The target is an anti-sigma factor antagonist from Leptospiraceae.

Target sequence: MVIRETSSNQVVVITIEGEVDLYNAKELKDILDDKMRKHQYEIVVNLEKVPFMDSSGIGTLVTAMYKLKKYHGNLKVCSVHGSVAKVFKMTGMESHLEVFDTEEMAVQSLISERNSHSD

Starting binder sequence: PSKKEIIAIIRILLKIEIKLLMEIEDLEEEGKEDSEEAIEKQKIVDKIAKILSKIKRYEVKNN

Predicted complex (target, then binder):
């Protein structure tokens, strides 16, 4: 599993390449926790290059999202496809995480939420 | 079990797994990541993850 990080307008974009499972989900958790320690509370996870994700990967993303909400942030996902899209649908993941077709849409969604709370 | 029942079981197990993960996070924030409670919850999480992995493979092959 390879993880790349970029940022755009104070939104951190984490791009994952490779499978996410119980053997490497802790690495993902540690990266997300590091962003929270650095006060980076608006995160997009790009799953375009993720061919497989099990419940450990899903649990890591959902728990990180709930932690970010404690800091009035959020975590959103984008570019879910193939096997991962089937798992997301089967598990009812839309009740936990917002999923967007593209990275730009997910980033813009977070920026929109930020602006609605600035009042 | 029916396809609908299998999906319901998957969703229940995932909800339990997420709840346990959040409880483990709370224990870590209290400095209790090495407690018996955190270790036992992690063991249950690992078992649920393995069960869900096996169910997912079965569902895919029978579609």
């Amino acid at each position: 599993m390879v993880i790349r990080e970029t940022s755009s307008n104070q939104v951190v974009v984490i791009t994952i390449e490779g499978e996410v499972d119980l053997y490497n989900a802790k690495e993902l958790k540690d990266i997300l926790d590091d962003k929270m320690r650095k006060h980076q509370y608006e995160i997009v996870v790009n799953l375009e290059k993720v061919p497989f994700m099990d419940s450990s990967g899903i649990g890591t993303l959902v728990t990180a999202m709930y932690k970010l909400k404690k800091y009035h942030g959020n975590l959103k996902v984008c570019s879910v496809h193939g096997s991962v899209a089937k798992v997301f649908k089967m598990t009812g993941m839309e009740s936990h995480l917002e999923v967007f077709d593209t990275e730009e849409m997910a980033v813009q969604s977070l920026i929109s939420e930020r602006n609605s709370h600035s009042d | 079990p029916s396809k609908k029942e299998i999906i319901a079981i998957i969703r229940i197990l995932l909800k339990i797994e997420i709840k346990l993960l959040m409880e483990i996070e709370d224990l870590e924030e209290e400095g209790k990541e090495d407690s018996e409670e955190a270790i036992e919850k992690q063991k249950i999480v690992d078992k649920i993850a393995k069960i869900l992995s096996k169910i997912k493979r079965y569902e895919v092959k029978n579609n």

All structures and all changes in binding described here came from computation, not measurement.

## Trial 1: position 18

Given methionine in place of Ile18, in the binder's first helix, the variant was expected to fall short of the reference, initially the starting design, in binding the target. Isoleucine had rested against the target's Val62 and His96, whereas the variant could not be placed reliably. A compact, branched side chain may fit here better than a long, flexible one.

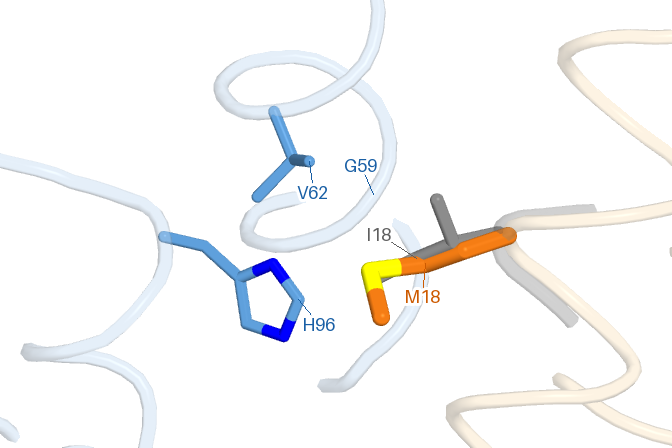
Methionine in place of Ile18 near target Gly59, Val62 and His96, with the old side chain gray, the new one orange and target residues blue. These views use one predicted model apiece and draw its polar contacts as dashes; the text counts only contacts that most of the models share.

## Trial 2: position 25

Grafting aspartate onto the reference in place of Glu25, also in the first helix, left its predicted grip about the same. Glutamate had formed salt bridges with the target's Lys29 and Lys67, while the shorter aspartate only grazed Lys67. Those bridges may have been worth little, or were offset by repulsion from the target's nearby Asp33. The reference kept glutamate.

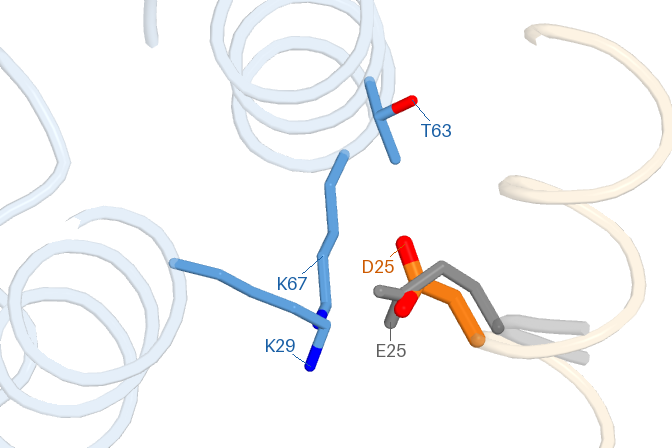
Aspartate in place of Glu25, with target Lys29, Thr63 and Lys67.

## Trial 3: position 17

With glutamine in place of Glu17, in the first helix, the modelled hold on the target was looser. Glutamate had lain against the target's Ser55 and hydrogen-bonded to it; the variant's placement was uncertain. Glutamine is similar in size but neutral, which suggests that the negative charge mattered.

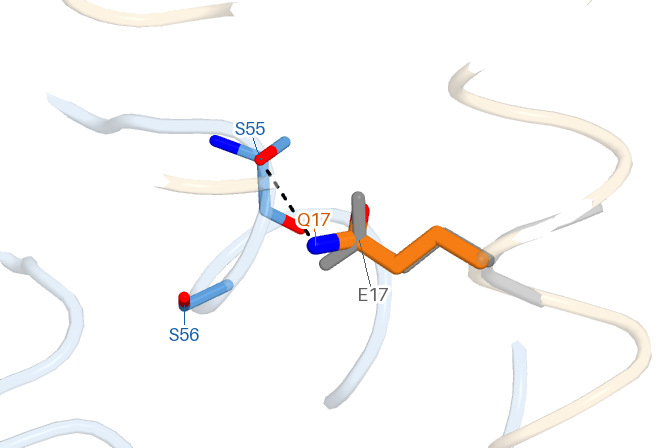
Glutamine in place of Glu17, with target Ser55 and Ser56.

## Trial 4: position 22

The variant with lysine in place of Met22 looked, in prediction, like a far worse binder than the reference. This first-helix methionine had nestled against the target's Thr63 and Tyr66, and no dependable arrangement emerged with lysine. A charged tip probably suited that uncharged patch poorly, especially on a target helix that also carries Lys67 and Lys70.

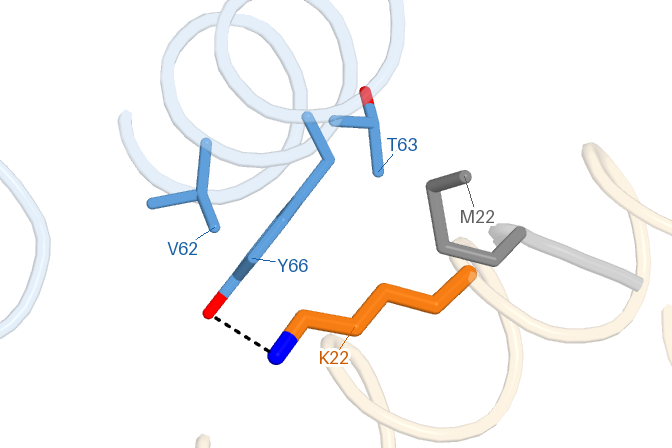
Lysine in place of Met22, with target Val62, Thr63 and Tyr66.

## Trial 5: position 25

Glycine in place of Glu25 amounted to a predicted downgrade to binding. Glutamate's bridges to the target's Lys29 and Lys67 were no longer possible, and the variant's position was unclear. Since aspartate had given up the same bridges at no evident cost, the likelier causes were glycine's tendency to destabilize helices or the complete loss of the acidic side chain.

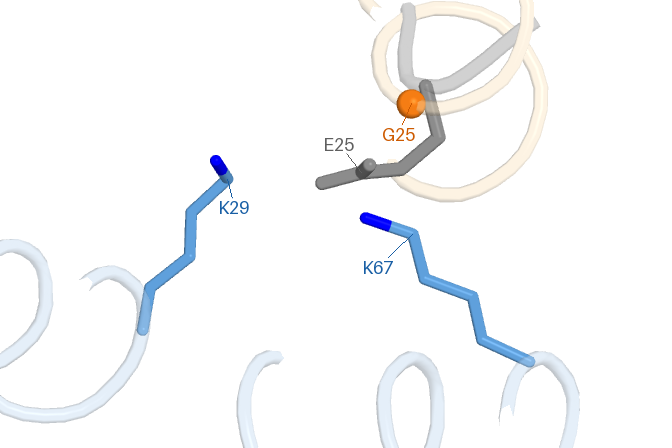
Glycine in place of Glu25, with target Lys29 and Lys67.

## Trial 6: position 17

Given aspartate in place of Glu17, the variant was expected to bind far less well than the reference. It could not be positioned with any certainty. Aspartate keeps the charge but is one carbon shorter, so it may not have reached the target's Ser55 as glutamate did. Together with the glutamine result, this suggested that both length and charge counted.

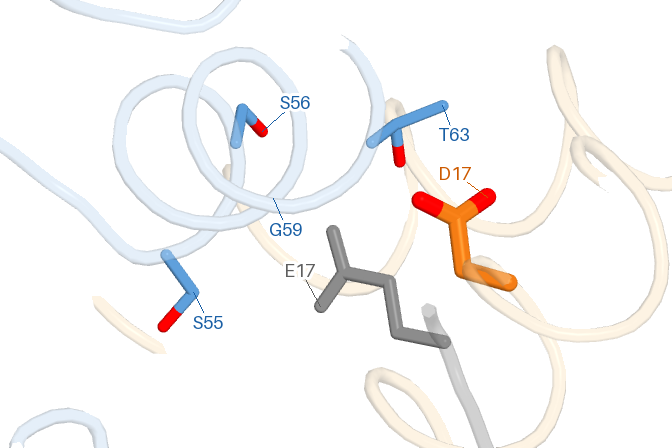
Aspartate in place of Glu17, with target Ser55, Ser56, Gly59 and Thr63.

## Trial 7: position 21

Putting methionine in place of Leu21, in the first helix, improved the predicted grip. Leucine had touched the target's Gly59 and Thr63. Methionine stayed against Gly59, and the binder's Leu14 gained a contact with the target's Ser55. Glycine leaves a shallow hollow on a helix, and an unbranched side chain may have settled into it more easily, although the contacts alone did not establish this. The variant became the reference.

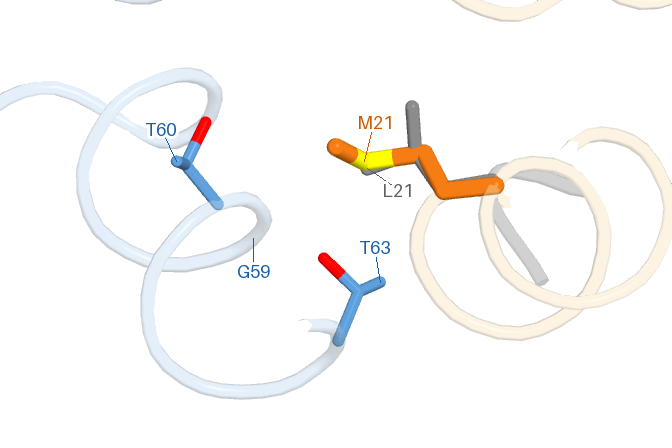
Methionine in place of Leu21, with target Gly59, Thr60 and Thr63.

## Trial 8: position 53

With asparagine in place of Ser53, in the binder's second helix, the computed hold was tighter. Serine had made no lasting contact, whereas asparagine met Asp54, in a target loop, and hydrogen-bonded to it. Its amide reaches farther than serine's hydroxyl and is a good donor to a carboxylate, which plausibly explained the gain. Asn53 joined Met21 in the reference.

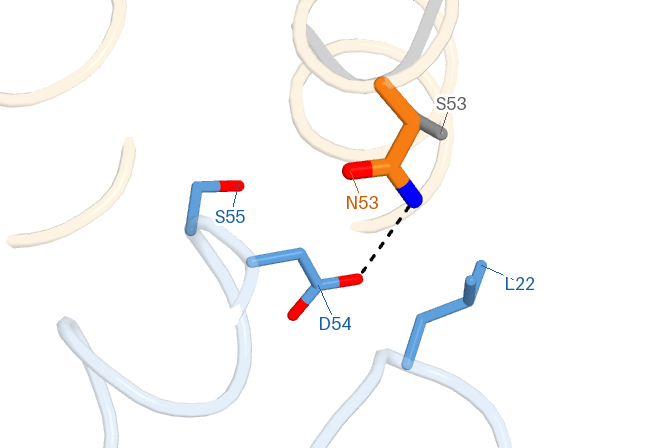
Asparagine in place of Ser53, with target Leu22, Asp54 and Ser55.

## Trial 9: position 21

The variant with serine in place of Met21 looked like a far worse binder in the models. In the current reference, methionine covered both Gly59 and Thr63 of the target; with serine, no trustworthy placement was found. A small, polar side chain probably left that surface unfilled.

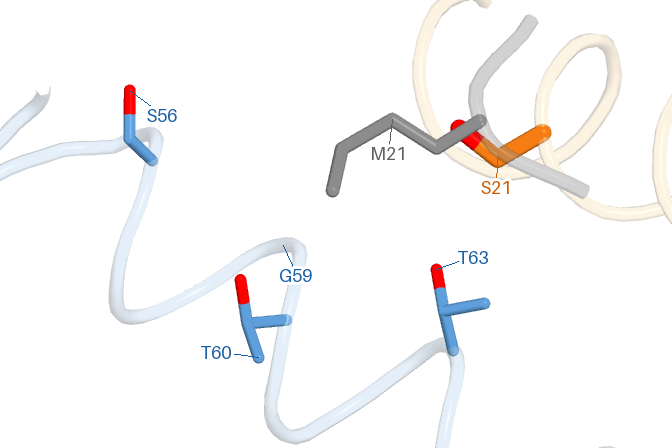
Serine in place of Met21, with target Ser56, Gly59, Thr60 and Thr63.

## Trial 10: position 21

Lysine in place of Met21 was predicted to be a large downgrade to binding. It still reached the target's Gly59 but not Thr63. Elsewhere, the binder's Leu14 parted from the target's Ser55, and its Lys50 from the target's Leu22. Lysine is long and flexible like methionine, so the likely problem was carrying a charge into a spot suited to a nonpolar group.

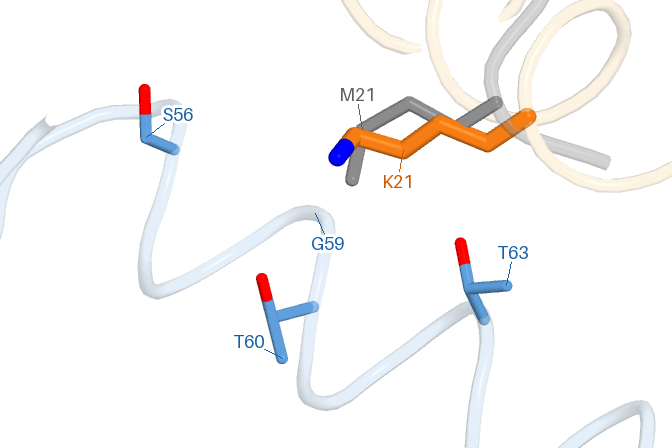
Lysine in place of Met21, with target Ser56, Gly59, Thr60 and Thr63.

## Trial 11: position 17

Given lysine in place of Glu17, the variant was expected to fall far short of the reference in binding. Lysine hydrogen-bonded to the target's Ser56 as well as to Ser55, glutamate's partner. However, the binder's Leu14 and Lys50 again lost touch with the target's Ser55 and Leu22, respectively. Hydrogen bonding alone was apparently not enough: all the replacements tried here pointed to a need for glutamate's combination of reach and negative charge.

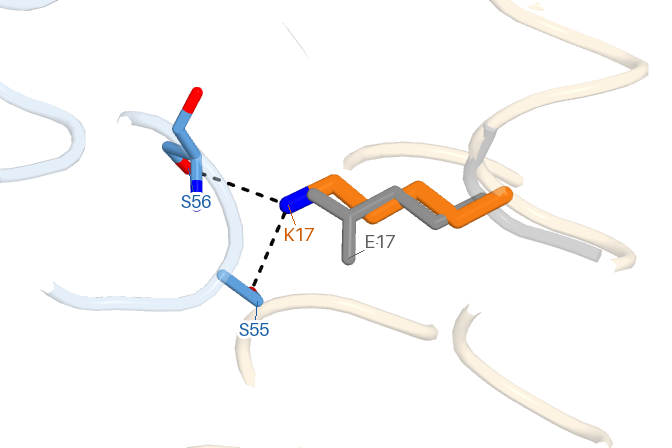
Lysine in place of Glu17, with target Ser55 and Ser56.

## Trial 12: position 26

Grafting glutamate onto the reference in place of Asp26, in the first helix, left the modelled grip essentially unchanged. Aspartate had formed a salt bridge with the target's Lys70, while glutamate found no consistent partner. Salt bridges exposed to water often contribute little, which may have been the case here. The reference kept aspartate.

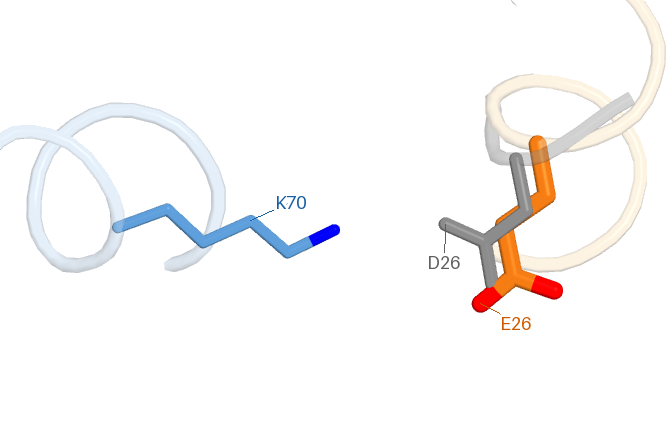
Glutamate in place of Asp26, with target Lys70.

## Trial 13: position 29

With arginine in place of the binder's Glu29, in the first helix, the predicted hold was looser. Glutamate had only brushed the target's Lys67 and Lys70. Arginine brought a positive charge close to Lys70, and the binder's Asn53 no longer sat snugly against the target's Asp54. Repulsion was the likely cause, as even a residue that makes little contact can feel nearby charges.

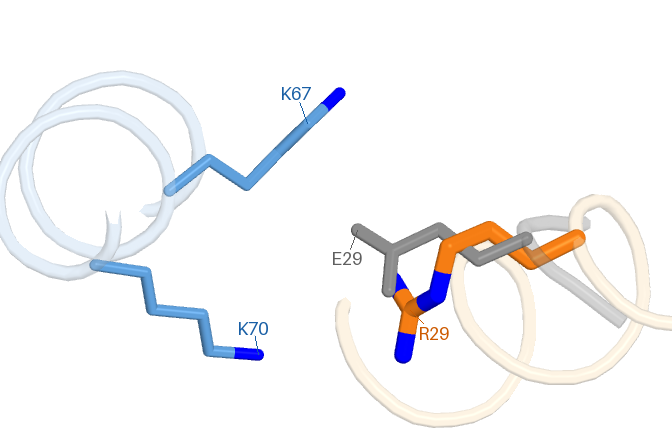
Arginine in place of Glu29, with target Lys67 and Lys70.

## Trial 14: position 56

The variant with aspartate in place of the binder's Lys56, in the second helix, looked like a far better binder in prediction. In the reference, lysine touched only the target's Val87. Aspartate instead lay against the target's Phe52, Asp54 and Ser55, hydrogen-bonding to both the backbone and the side chain of Ser55. That serine sits at the start of a target helix, where free backbone NH groups welcome a negative charge, so aspartate may have capped the helix.

The first helix adjusted too. The binder's Glu17 moved from the target's Ser55 to its Ser56, Ile10 gained the target's Thr91, and Leu14 lost the target's Ile58. Asp56 was carried forward in the reference with Met21 and Asn53.

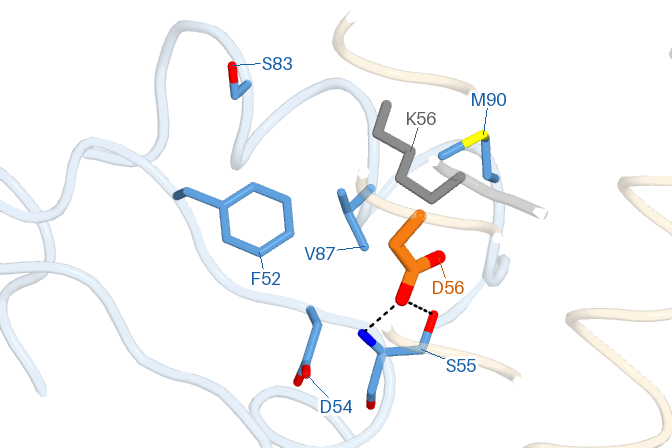
Aspartate in place of Lys56, with target Phe52, Asp54, Ser55, Ser83, Val87 and Met90.

## Trial 15: position 10

Tryptophan in place of Ile10, in the first helix, was a large downgrade to computed binding. It kept isoleucine's contacts with the target's Met90 and Thr91, reached Val87 and hydrogen-bonded to Ser55. The binder's Ile7 and Asn63 also gained contacts. But the binder's Asp56 now lay near the target's like-charged Asp54, and Ile18 lost the target's Met93. The bulky ring may have pushed the partners out of their best alignment despite the added contacts.

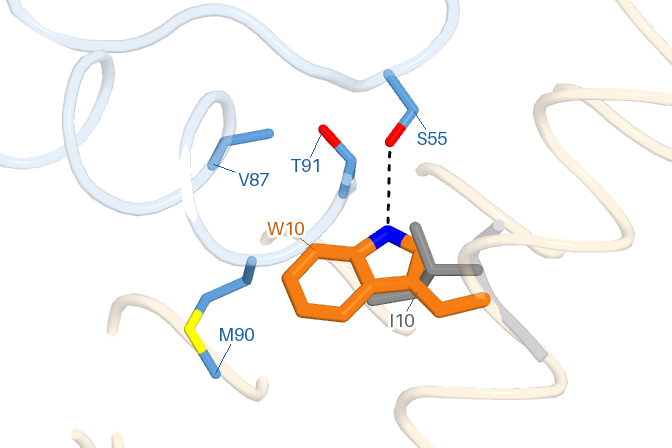
Tryptophan in place of Ile10, with target Ser55, Val87, Met90 and Thr91.

## Trial 16: position 11

Given valine in place of Arg11, in the first helix, the variant was expected to bind less well than the reference. Arginine had hydrogen-bonded to the backbone of the target's Lys89 and Met90, near the end of a helix, where exposed carbonyls suit a positive donor. Valine kept only the contact with Thr91, while the binder's Ile10 and Ile18 lost the target's Thr91 and Met93, respectively. Arginine had probably anchored this end of the interface.

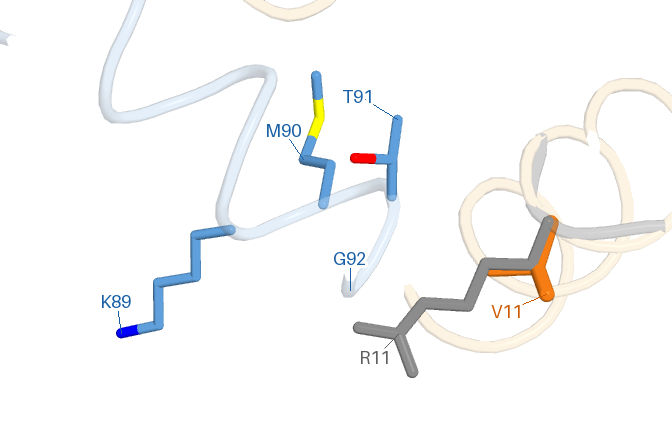
Valine in place of Arg11, with target Lys89, Met90, Thr91 and Gly92.

## Trial 17: position 60

Putting asparagine in place of the binder's Val60, in the second helix, greatly loosened the predicted grip. Valine had leaned on the target's Phe52 and Ser83, whereas asparagine made no stable contact. The binder's Glu17 slipped from the target's Ser56 back to Ser55, and Leu14 traded the target's Met93 for Ile58, while Ile10 lost Thr91. Removing a nonpolar support beside Phe52 seemingly undid part of the adjustment that came with Asp56.

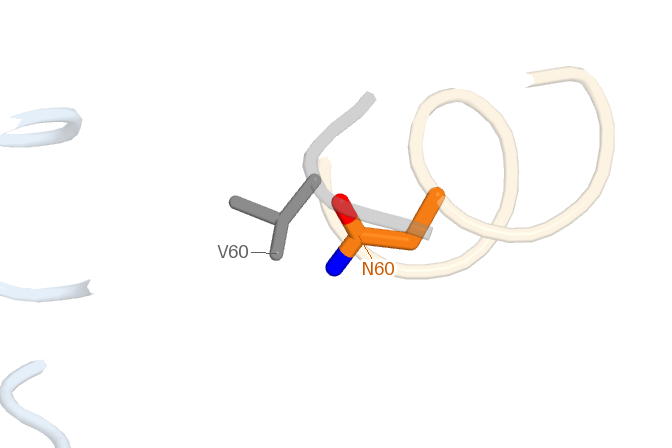
Asparagine in place of Val60, with the old binder laid onto the new pose and no target residue close enough to draw.

## The resulting design

The best design overall carried methionine in place of Leu21, asparagine in place of Ser53 and aspartate in place of Lys56. It was predicted to bind far better than the starting design, and its interface was modelled with confidence.

Final binder sequence: PSKKEIIAIIRILLKIEIKLMMEIEDLEEEGKEDSEEAIEKQKIVDKIAKILNKIDRYEVKNN

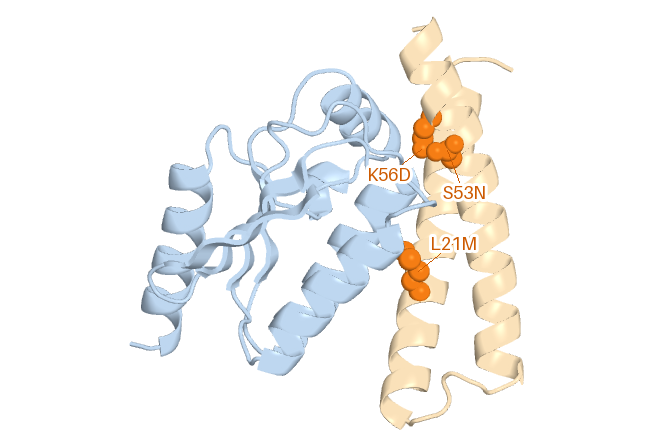
The whole final complex, with the target pale blue, the binder pale orange and the side chains that differ from the start as orange spheres.

## What the target wants from a binder

The predictions favor a nonpolar stripe along the binder's first helix: Ile10 against the target's Met90 and Thr91, Ile18 against Val62, Met21 over Gly59 and Thr63, and Met22 against Thr63 and Tyr66. Leu14 belongs to this stripe, though it was never varied. On the second helix, they favor nonpolar Val60 beside the target's Phe52.

They also favor precisely placed polar groups. At the target's Asp54, Ser55 and Ser56, these are a hydrogen-bond donor at binder position 53, a short acid at 56, which gave the largest predicted gain, and a longer acid at 17. At the backbone of the target's Lys89 and Met90, they favor a long donor such as Arg11. The salt bridges from binder positions 25 and 26 appeared dispensable when the residue stayed acidic.

The predictions argue against a bulky ring at binder position 10, methionine at 18, lysine at 21 or 22, small polar residues at 21 or 60, glycine at 25, and a positive charge at 17 or 29.